Client: A phenylalanine sits just past a proline-rich stretch of loop in my target, a BLUF domain-containing protein from Microbacterium. I have a minibinder for that site.

Target: MGGGLHAITYVSTATAPFSDTELEALLTSSRATNLARDLTGMLLYRDGRFLQVLEGPEDDVREIIERIGNDPRHRDMRIVSSDPIAGRRFAEWTMGYEPIAAPASAPPEGFRDSFDDLDAHDAALTARALVELTVWFHARSAPVSGDPVDAARS

Starting binder: MSREEFERRLIRKYLRRVARILEKYTGDKRLRRRLEYMLDWIGVKNPEKVFELAKLRADLSGLSEEEKRRIEEEVERAKEEFLEELERR

Predicted starting complex, target first:
Amino acid sequence: MGGGLHAITYVSTATAPFSDTELEALLTSSRATNLARDLTGMLLYRDGRFLQVLEGPEDDVREIIERIGNDPRHRDMRIVSSDPIAGRRFAEWTMGYEPIAAPASAPPEGFRDSFDDLDAHDAALTARALVELTVWFHARSAPVSGDPVDAARS
Amino acid sequence: MSREEFERRLIRKYLRRVARILEKYTGDKRLRRRLEYMLDWIGVKNPEKVFELAKLRADLSGLSEEEKRRIEEEVERAKEEFLEELERR
């Protein structure tokens, strides 16, 4: 097998809340960069908190993560995982994004919020939360369409 | 009703059935409400992920391998019925 694929997942806090327009601009820029470097991934944003998975050639993933860590639009970047991968989990997206609306009602008793669990100081809770948010992203995404870049590739 | 609304209602029905199956074996009487809350808040468009998402919220650690296998069999039947219903419209 040729050069290995690598995935890095991080969480961070926006220095100020992003508007929809600011998120669109961020996504447009990220998708262009990722396309140029053979990177794929997903981005989730809720209430000033980011979660991003970035996949691709290890050197490019690490270089882009370093650049992201220096971006003043967010703080407190924490690497949740960094691992070689056998295959991409987000191969169809240069940067997938699914908006999360504010909840309409209070959560039922015993409900765990996976975004809150990403901040837990318990490795098992954090790992489960990452898996759940990944499955959730795929559960919201249509199997054959998503962001405009996927349409351009076909 | 629109195709999107029809599909959303069927996915909710399917998720509810999966939740009831998991509640029967785990004894967690509140799992369905938590899963429906997640569906209402975040949404699901890809029904292939419903069981996987529901399993992440259930505690299966106390179940025997036979019980886990029975859950999968019951969920598979529920999935087949969902797909048949989806294809009828």

Consultant: That is the target's Phe111. Binder helix 2 lies along its loop, while helix 3 meets the target helix bearing Glu132 and Val135. Every structure and outcome here is computed, with nothing measured. Residues I number above 100 are the target's, and the rest are the binder's.

Client: The first step is Arg57→Tyr, in helix 3.

Consultant: It is predicted to be severely damaging. Arg57 touches Phe111, hydrogen-bonds to the Arg112 backbone and forms a salt bridge with Glu132. Tyrosine cannot supply that charge, which may explain why no reliable binding arrangement emerges.

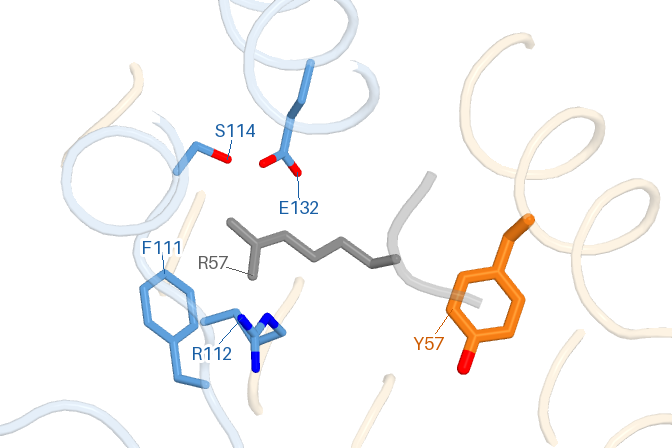
Arg57→Tyr near Phe111, Arg112 and Glu132, with the old side chain gray, the new one orange and target residues blue. These views use one predicted model apiece and draw its polar contacts as dashes; the description keeps to bonds found in a majority of the models.

Client: What about Leu53→Lys, on the same helix?

Consultant: It ranks far lower. Leu53 rests against Val135, and with lysine the binder's placement becomes uncertain. A charge probably suits that nonpolar contact poorly.

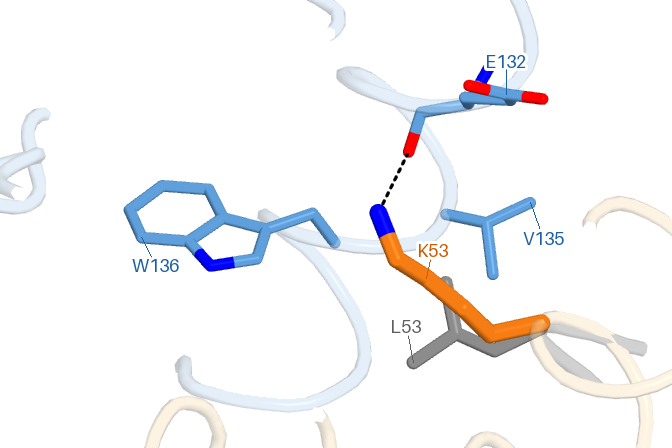
Leu53→Lys beside Glu132, Val135 and Trp136.

Client: And the opposite charge, Leu53→Asp?

Consultant: That is also predicted to be strongly deleterious, with no dependable docking. Since both charges fare badly, I infer that the contact with Val135 needs hydrophobic bulk.

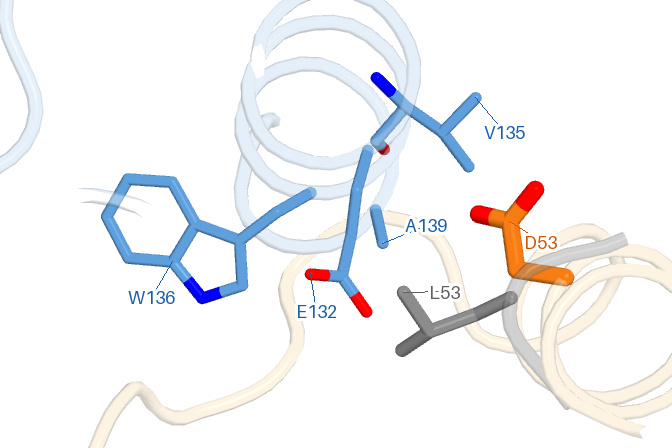
Leu53→Asp with Glu132, Val135, Trp136 and Ala139.

Client: Next is Arg33→Lys + Glu52→Gly + Arg57→Tyr.

Consultant: By the model, this is much less likely to bind. Originally Arg33 grazes Pro108 and Glu52 touches Val135, but the variant has no trustworthy placement. Tyr57 is damaging alone, so we learn little about its companions.

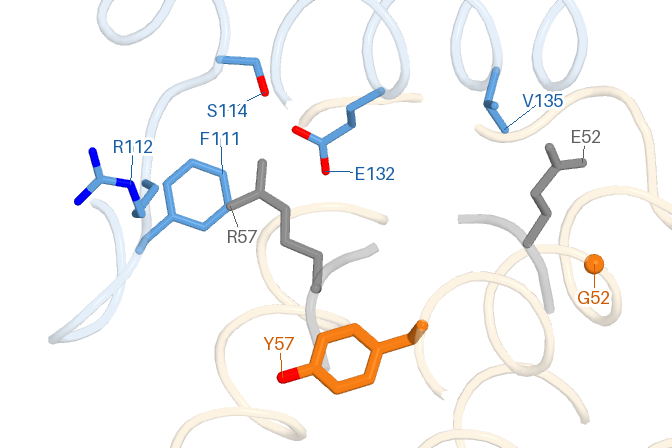
Arg57→Tyr and Glu52→Gly near Phe111, Arg112, Glu132 and Val135.

Client: How does Lys45→Trp fare, in the loop between those helices?

Consultant: It is predicted to be beneficial and becomes the current lead. Lys45 makes a backbone hydrogen bond with Ala139, whereas Trp45 has no lasting target contact. The binder shifts, bringing Trp41 off Phe111 and against Ser114 and Trp136. The gain may be indirect, since the new side chain's contacts don't explain it.

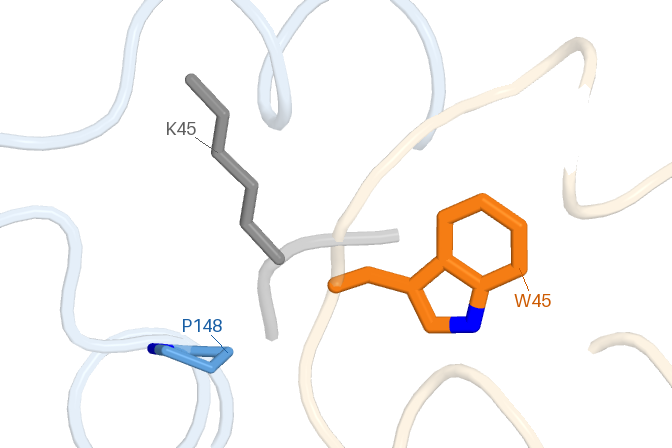
Lys45→Trp with the target's Pro148.

Client: On that background, Arg30→Gln + Tyr37→Phe + Met38→Phe, all in helix 2?

Consultant: The combination ranks higher, and all three changes join the current lead. Gln30 gives up a by now marginal contact with Glu109. Phe37 loses tyrosine's hydrogen bond to the Ser105 backbone but stays against Pro103, Pro107, Pro108 and Phe111. Phe38 keeps methionine's contact with Phe111 and also reaches Glu132. Aromatic rings suit proline and phenylalanine surfaces, though no single change can take the credit.

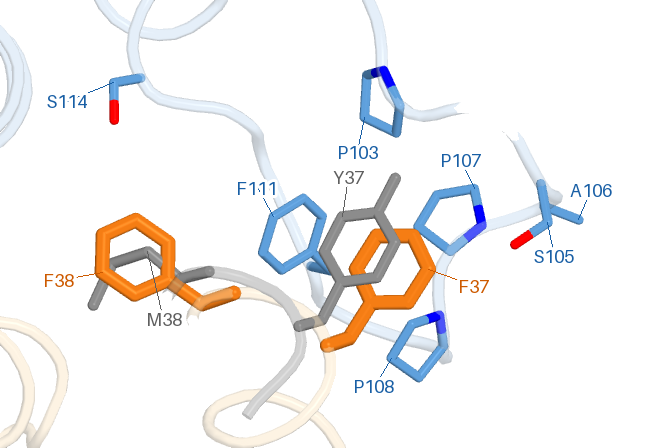
Tyr37→Phe and Met38→Phe with Pro103, Pro107, Pro108 and Phe111.

Client: Then Arg33→Ile + Arg34→Ile + Arg57→Val?

Consultant: This is predicted to destabilize the complex severely, and no clear arrangement remains. In the current lead, Arg33 brushes Pro108, Arg34 lies along Pro108, Gly110 and Phe111, and Arg57 now also hydrogen-bonds to Ser114. Short, branched replacements probably lack the reach and polar groups for these roles.

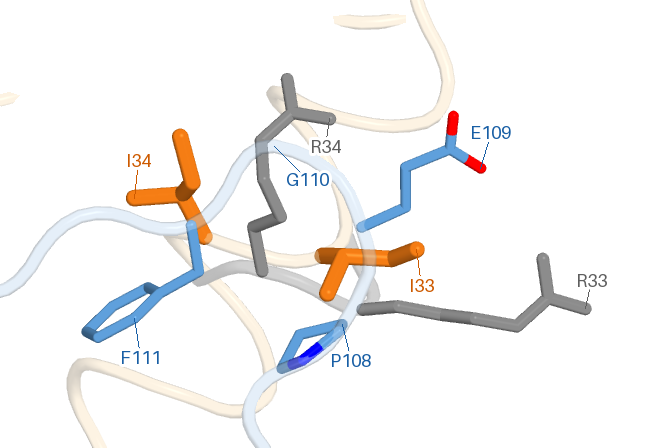
Arg34→Ile and Arg33→Ile beside the loop from Pro108 to Phe111.

Client: Arg57 is close to the target's positive Arg128. What does Arg57→Asp do?

Consultant: It ranks far lower, with no credible docking. Aspartate removes the like-charge pairing, but it would bring a negative charge toward Glu132 and cannot donate arginine's hydrogen bonds. Those interactions apparently outweigh any repulsion from Arg128.

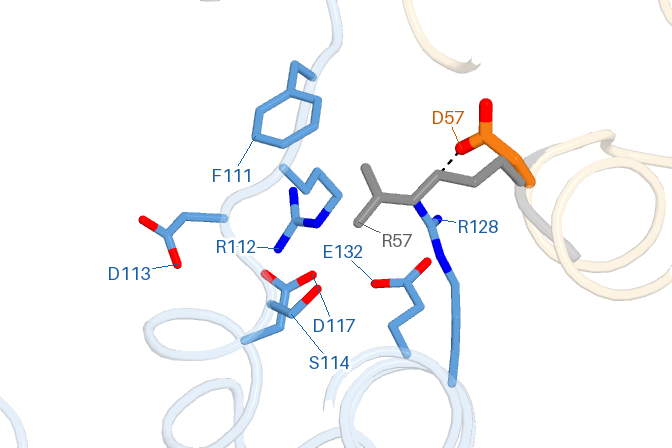
Arg57→Asp among Arg112, Ser114, Arg128 and Glu132.

Client: What about Phe37→Gln + Ile42→Val + Leu56→Asn?

Consultant: Together they are predicted to be highly damaging. Phe37 covers the prolines, Ile42 meets Trp136, and Leu56 touches Arg128 and Val131. The variant cannot be placed reliably. Losing the ring at 37 is a plausible cause, but this step doesn't isolate it.

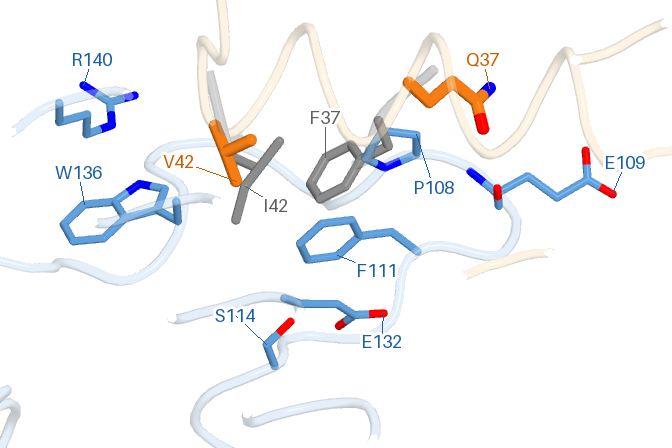
Phe37→Gln and Ile42→Val with Pro108, Phe111 and Trp136.

Client: And Arg33→Met + Leu53→Phe + Arg57→Lys?

Consultant: The model makes binding far less likely. Met33 skims Pro108 as arginine does, Phe53 keeps Val135 but trades Glu132 for Trp136, and the binder shifts. Lys57 retains the salt bridge and the Arg112 bond but loses Ser114. Either the larger ring or lysine's more limited hydrogen bonding could contribute.

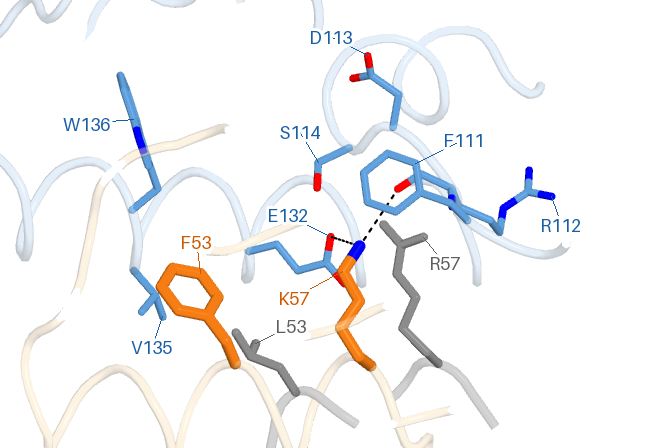
Arg57→Lys and Leu53→Phe near Arg112, Glu132, Val135 and Trp136.

Client: How about Gly43→Ala + Leu56→Phe + Arg57→Lys?

Consultant: That set is predicted to be strongly deleterious. Position 43 stays at the fringe of Arg140, while Phe56 extends leucine's contacts to Glu132 and Val135, so broader contact is no guarantee. Lys57 again keeps the salt bridge without the Ser114 bond. It is a suspect in both steps, but never appears alone.

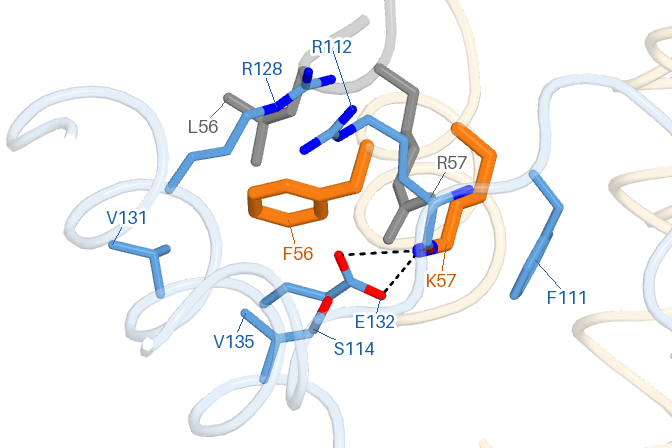
Arg57→Lys and Leu56→Phe with Arg112, Arg128, Val131 and Glu132.

Client: Val44→Leu, in the connecting loop?

Consultant: It ranks much lower. Val44 nestles against Val135, Trp136 and Ala139, whereas leucine keeps only Ala139. Both are hydrophobic, so valine's compact shape is probably what fits.

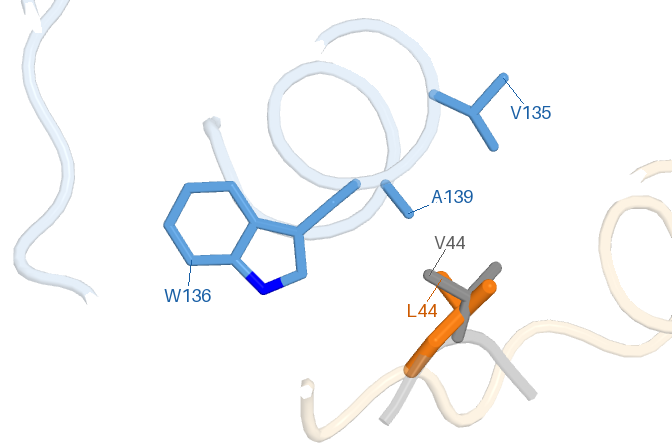
Val44→Leu against Val135, Trp136 and Ala139.

Client: Next, Arg34→Pro + Phe38→Met + Gly43→Ser.

Consultant: These are predicted to destabilize the complex greatly. Pro34 keeps only faint contact with the loop that arginine lies along, Met38 holds Phe111 but loses Glu132, and Ser43 remains peripheral to Arg140. The binder shifts, and Arg57 loses Ser114. Proline may distort helix 2, though the effects can't be separated.

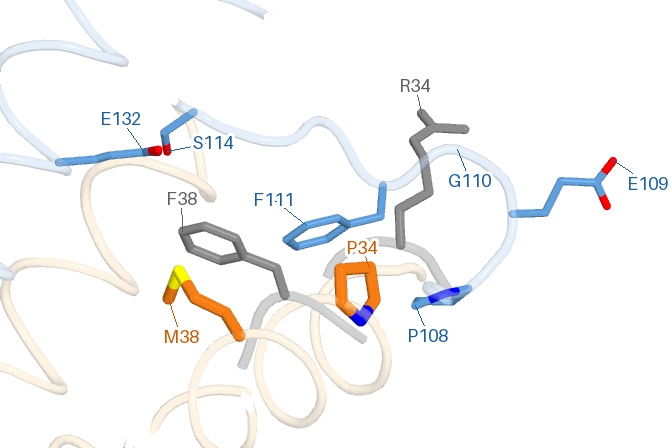
Arg34→Pro and Phe38→Met with Pro108, Gly110, Phe111 and Glu132.

Client: What does Phe38→Tyr do alone?

Consultant: It is predicted to be deleterious. Tyrosine stays on Phe111 and gains a hydrogen bond to Ser114, but loses contact with Glu132. The new bond may not repay the cost of burying a hydroxyl.

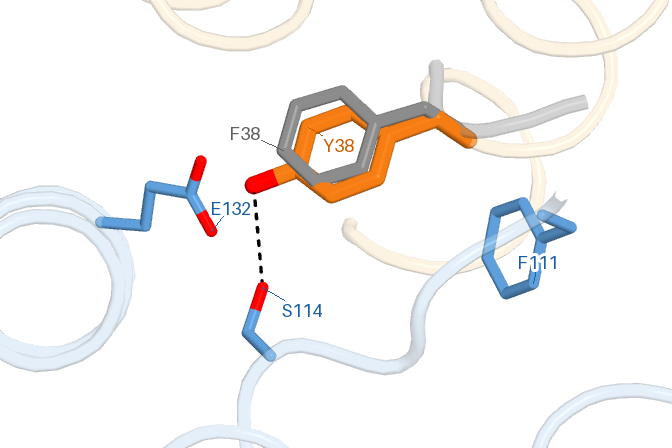
Phe38→Tyr with Phe111, Ser114 and Glu132.

Client: And Phe38→Ala?

Consultant: Alanine ranks far lower. It still touches Phe111 but no longer reaches Glu132, and the binder shifts, losing Ile42's backbone bond to Trp136. Removing the ring probably leaves a gap.

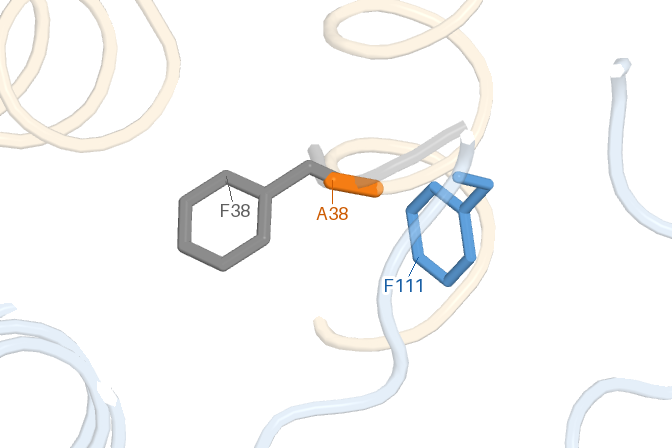
Phe38→Ala beside Phe111.

Client: Phe38→Leu?

Consultant: Leucine is less likely to bind by the model, though the drop is smaller than alanine's. It keeps both Phe111 and Glu132, yet Ile42's backbone bond and Val44's contact with Trp136 disappear. The series suggests that a large, flat, nonpolar side chain fits best.

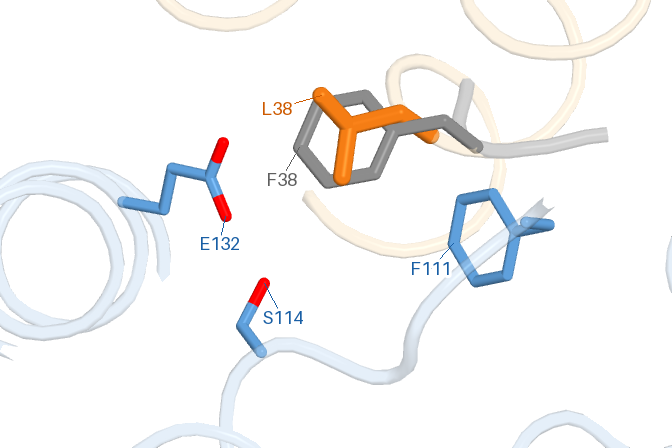
Phe38→Leu near Phe111, Ser114 and Glu132.

Client: What about its neighbor, Phe37→Ile?

Consultant: That is predicted to be damaging. Isoleucine keeps Pro108 and Phe111 but misses Pro103 and Pro107, and Arg34 slips off Gly110 and Phe111. Arg57 gains a salt bridge to Asp117, apparently too little to offset the ring's lost coverage.

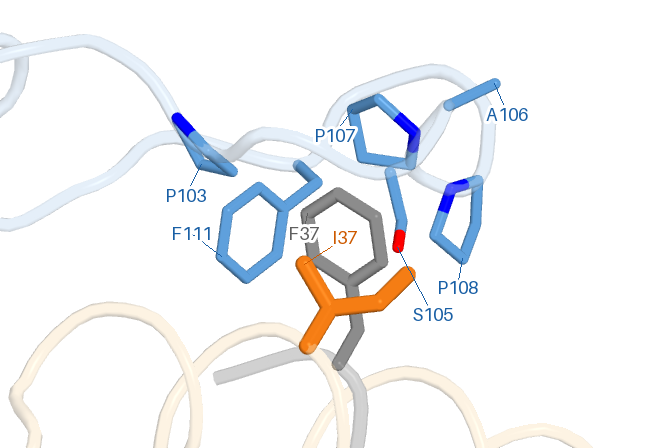
Phe37→Ile along Pro103, Pro107, Pro108 and Phe111.

Client: And Leu56→Gly, in helix 3?

Consultant: It is predicted to be advantageous and becomes the current lead. Leucine's contacts with Arg128 and Val131 give way to a hydrogen bond between the binder's backbone and Arg128. Trp41 also regains Phe111, while Val44 loses Ala139. Glycine usually weakens helices, but here it may allow a closer approach. The Phe56 variant has that bond too, so the bond alone is no assurance.

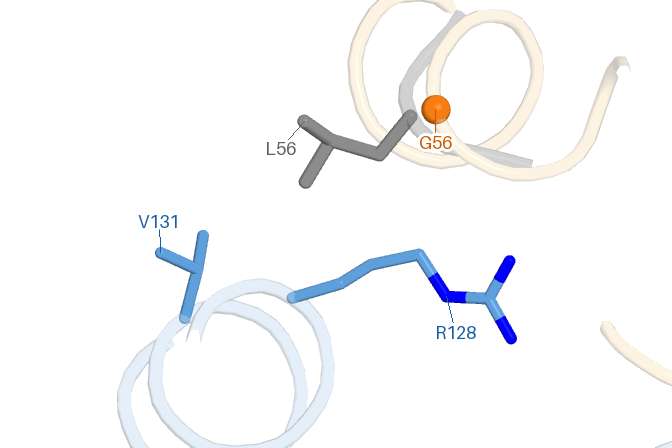
Leu56→Gly with Arg128 and Val131.

Client: Which design is best overall?

Consultant: That one, carrying Arg30→Gln + Tyr37→Phe + Met38→Phe + Lys45→Trp + Leu56→Gly. It ranks far higher than the start, and its interface is predicted with confidence.

Final binder: MSREEFERRLIRKYLRRVARILEKYTGDKQLRRRLEFFLDWIGVWNPEKVFELAKGRADLSGLSEEEKRRIEEEVERAKEEFLEELERR

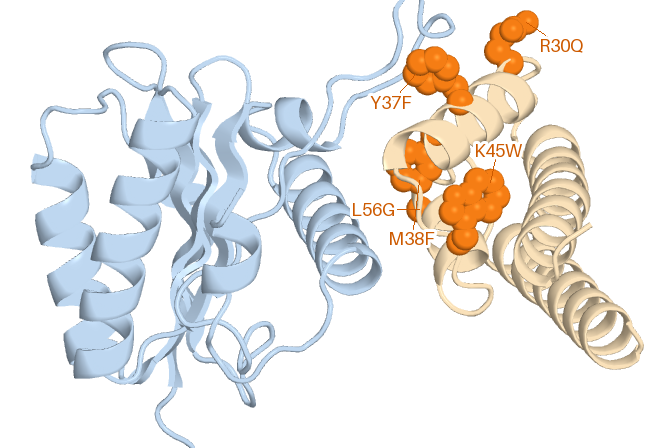
The final complex, with the target pale blue, the binder pale orange and side chains that differ from the start as orange spheres.

Client: So what does this target want?

Consultant: The predictions favor aromatic cover for the loop around Phe111: Phe37 across the prolines and Phe38 between Phe111 and Glu132, with Arg34 and Trp41 alongside. They favor arginine at 57, linking Arg112 and Ser114 to Glu132. Against Val135 and Trp136 they favor closely fitted hydrophobic residues, notably Val44 and Leu53. Glycine is preferred to leucine at 56, and Trp45 seems to help indirectly.

They disfavor replacing Arg57, putting either charge at 53, lengthening Val44, shrinking either phenylalanine or adding a hydroxyl at 38.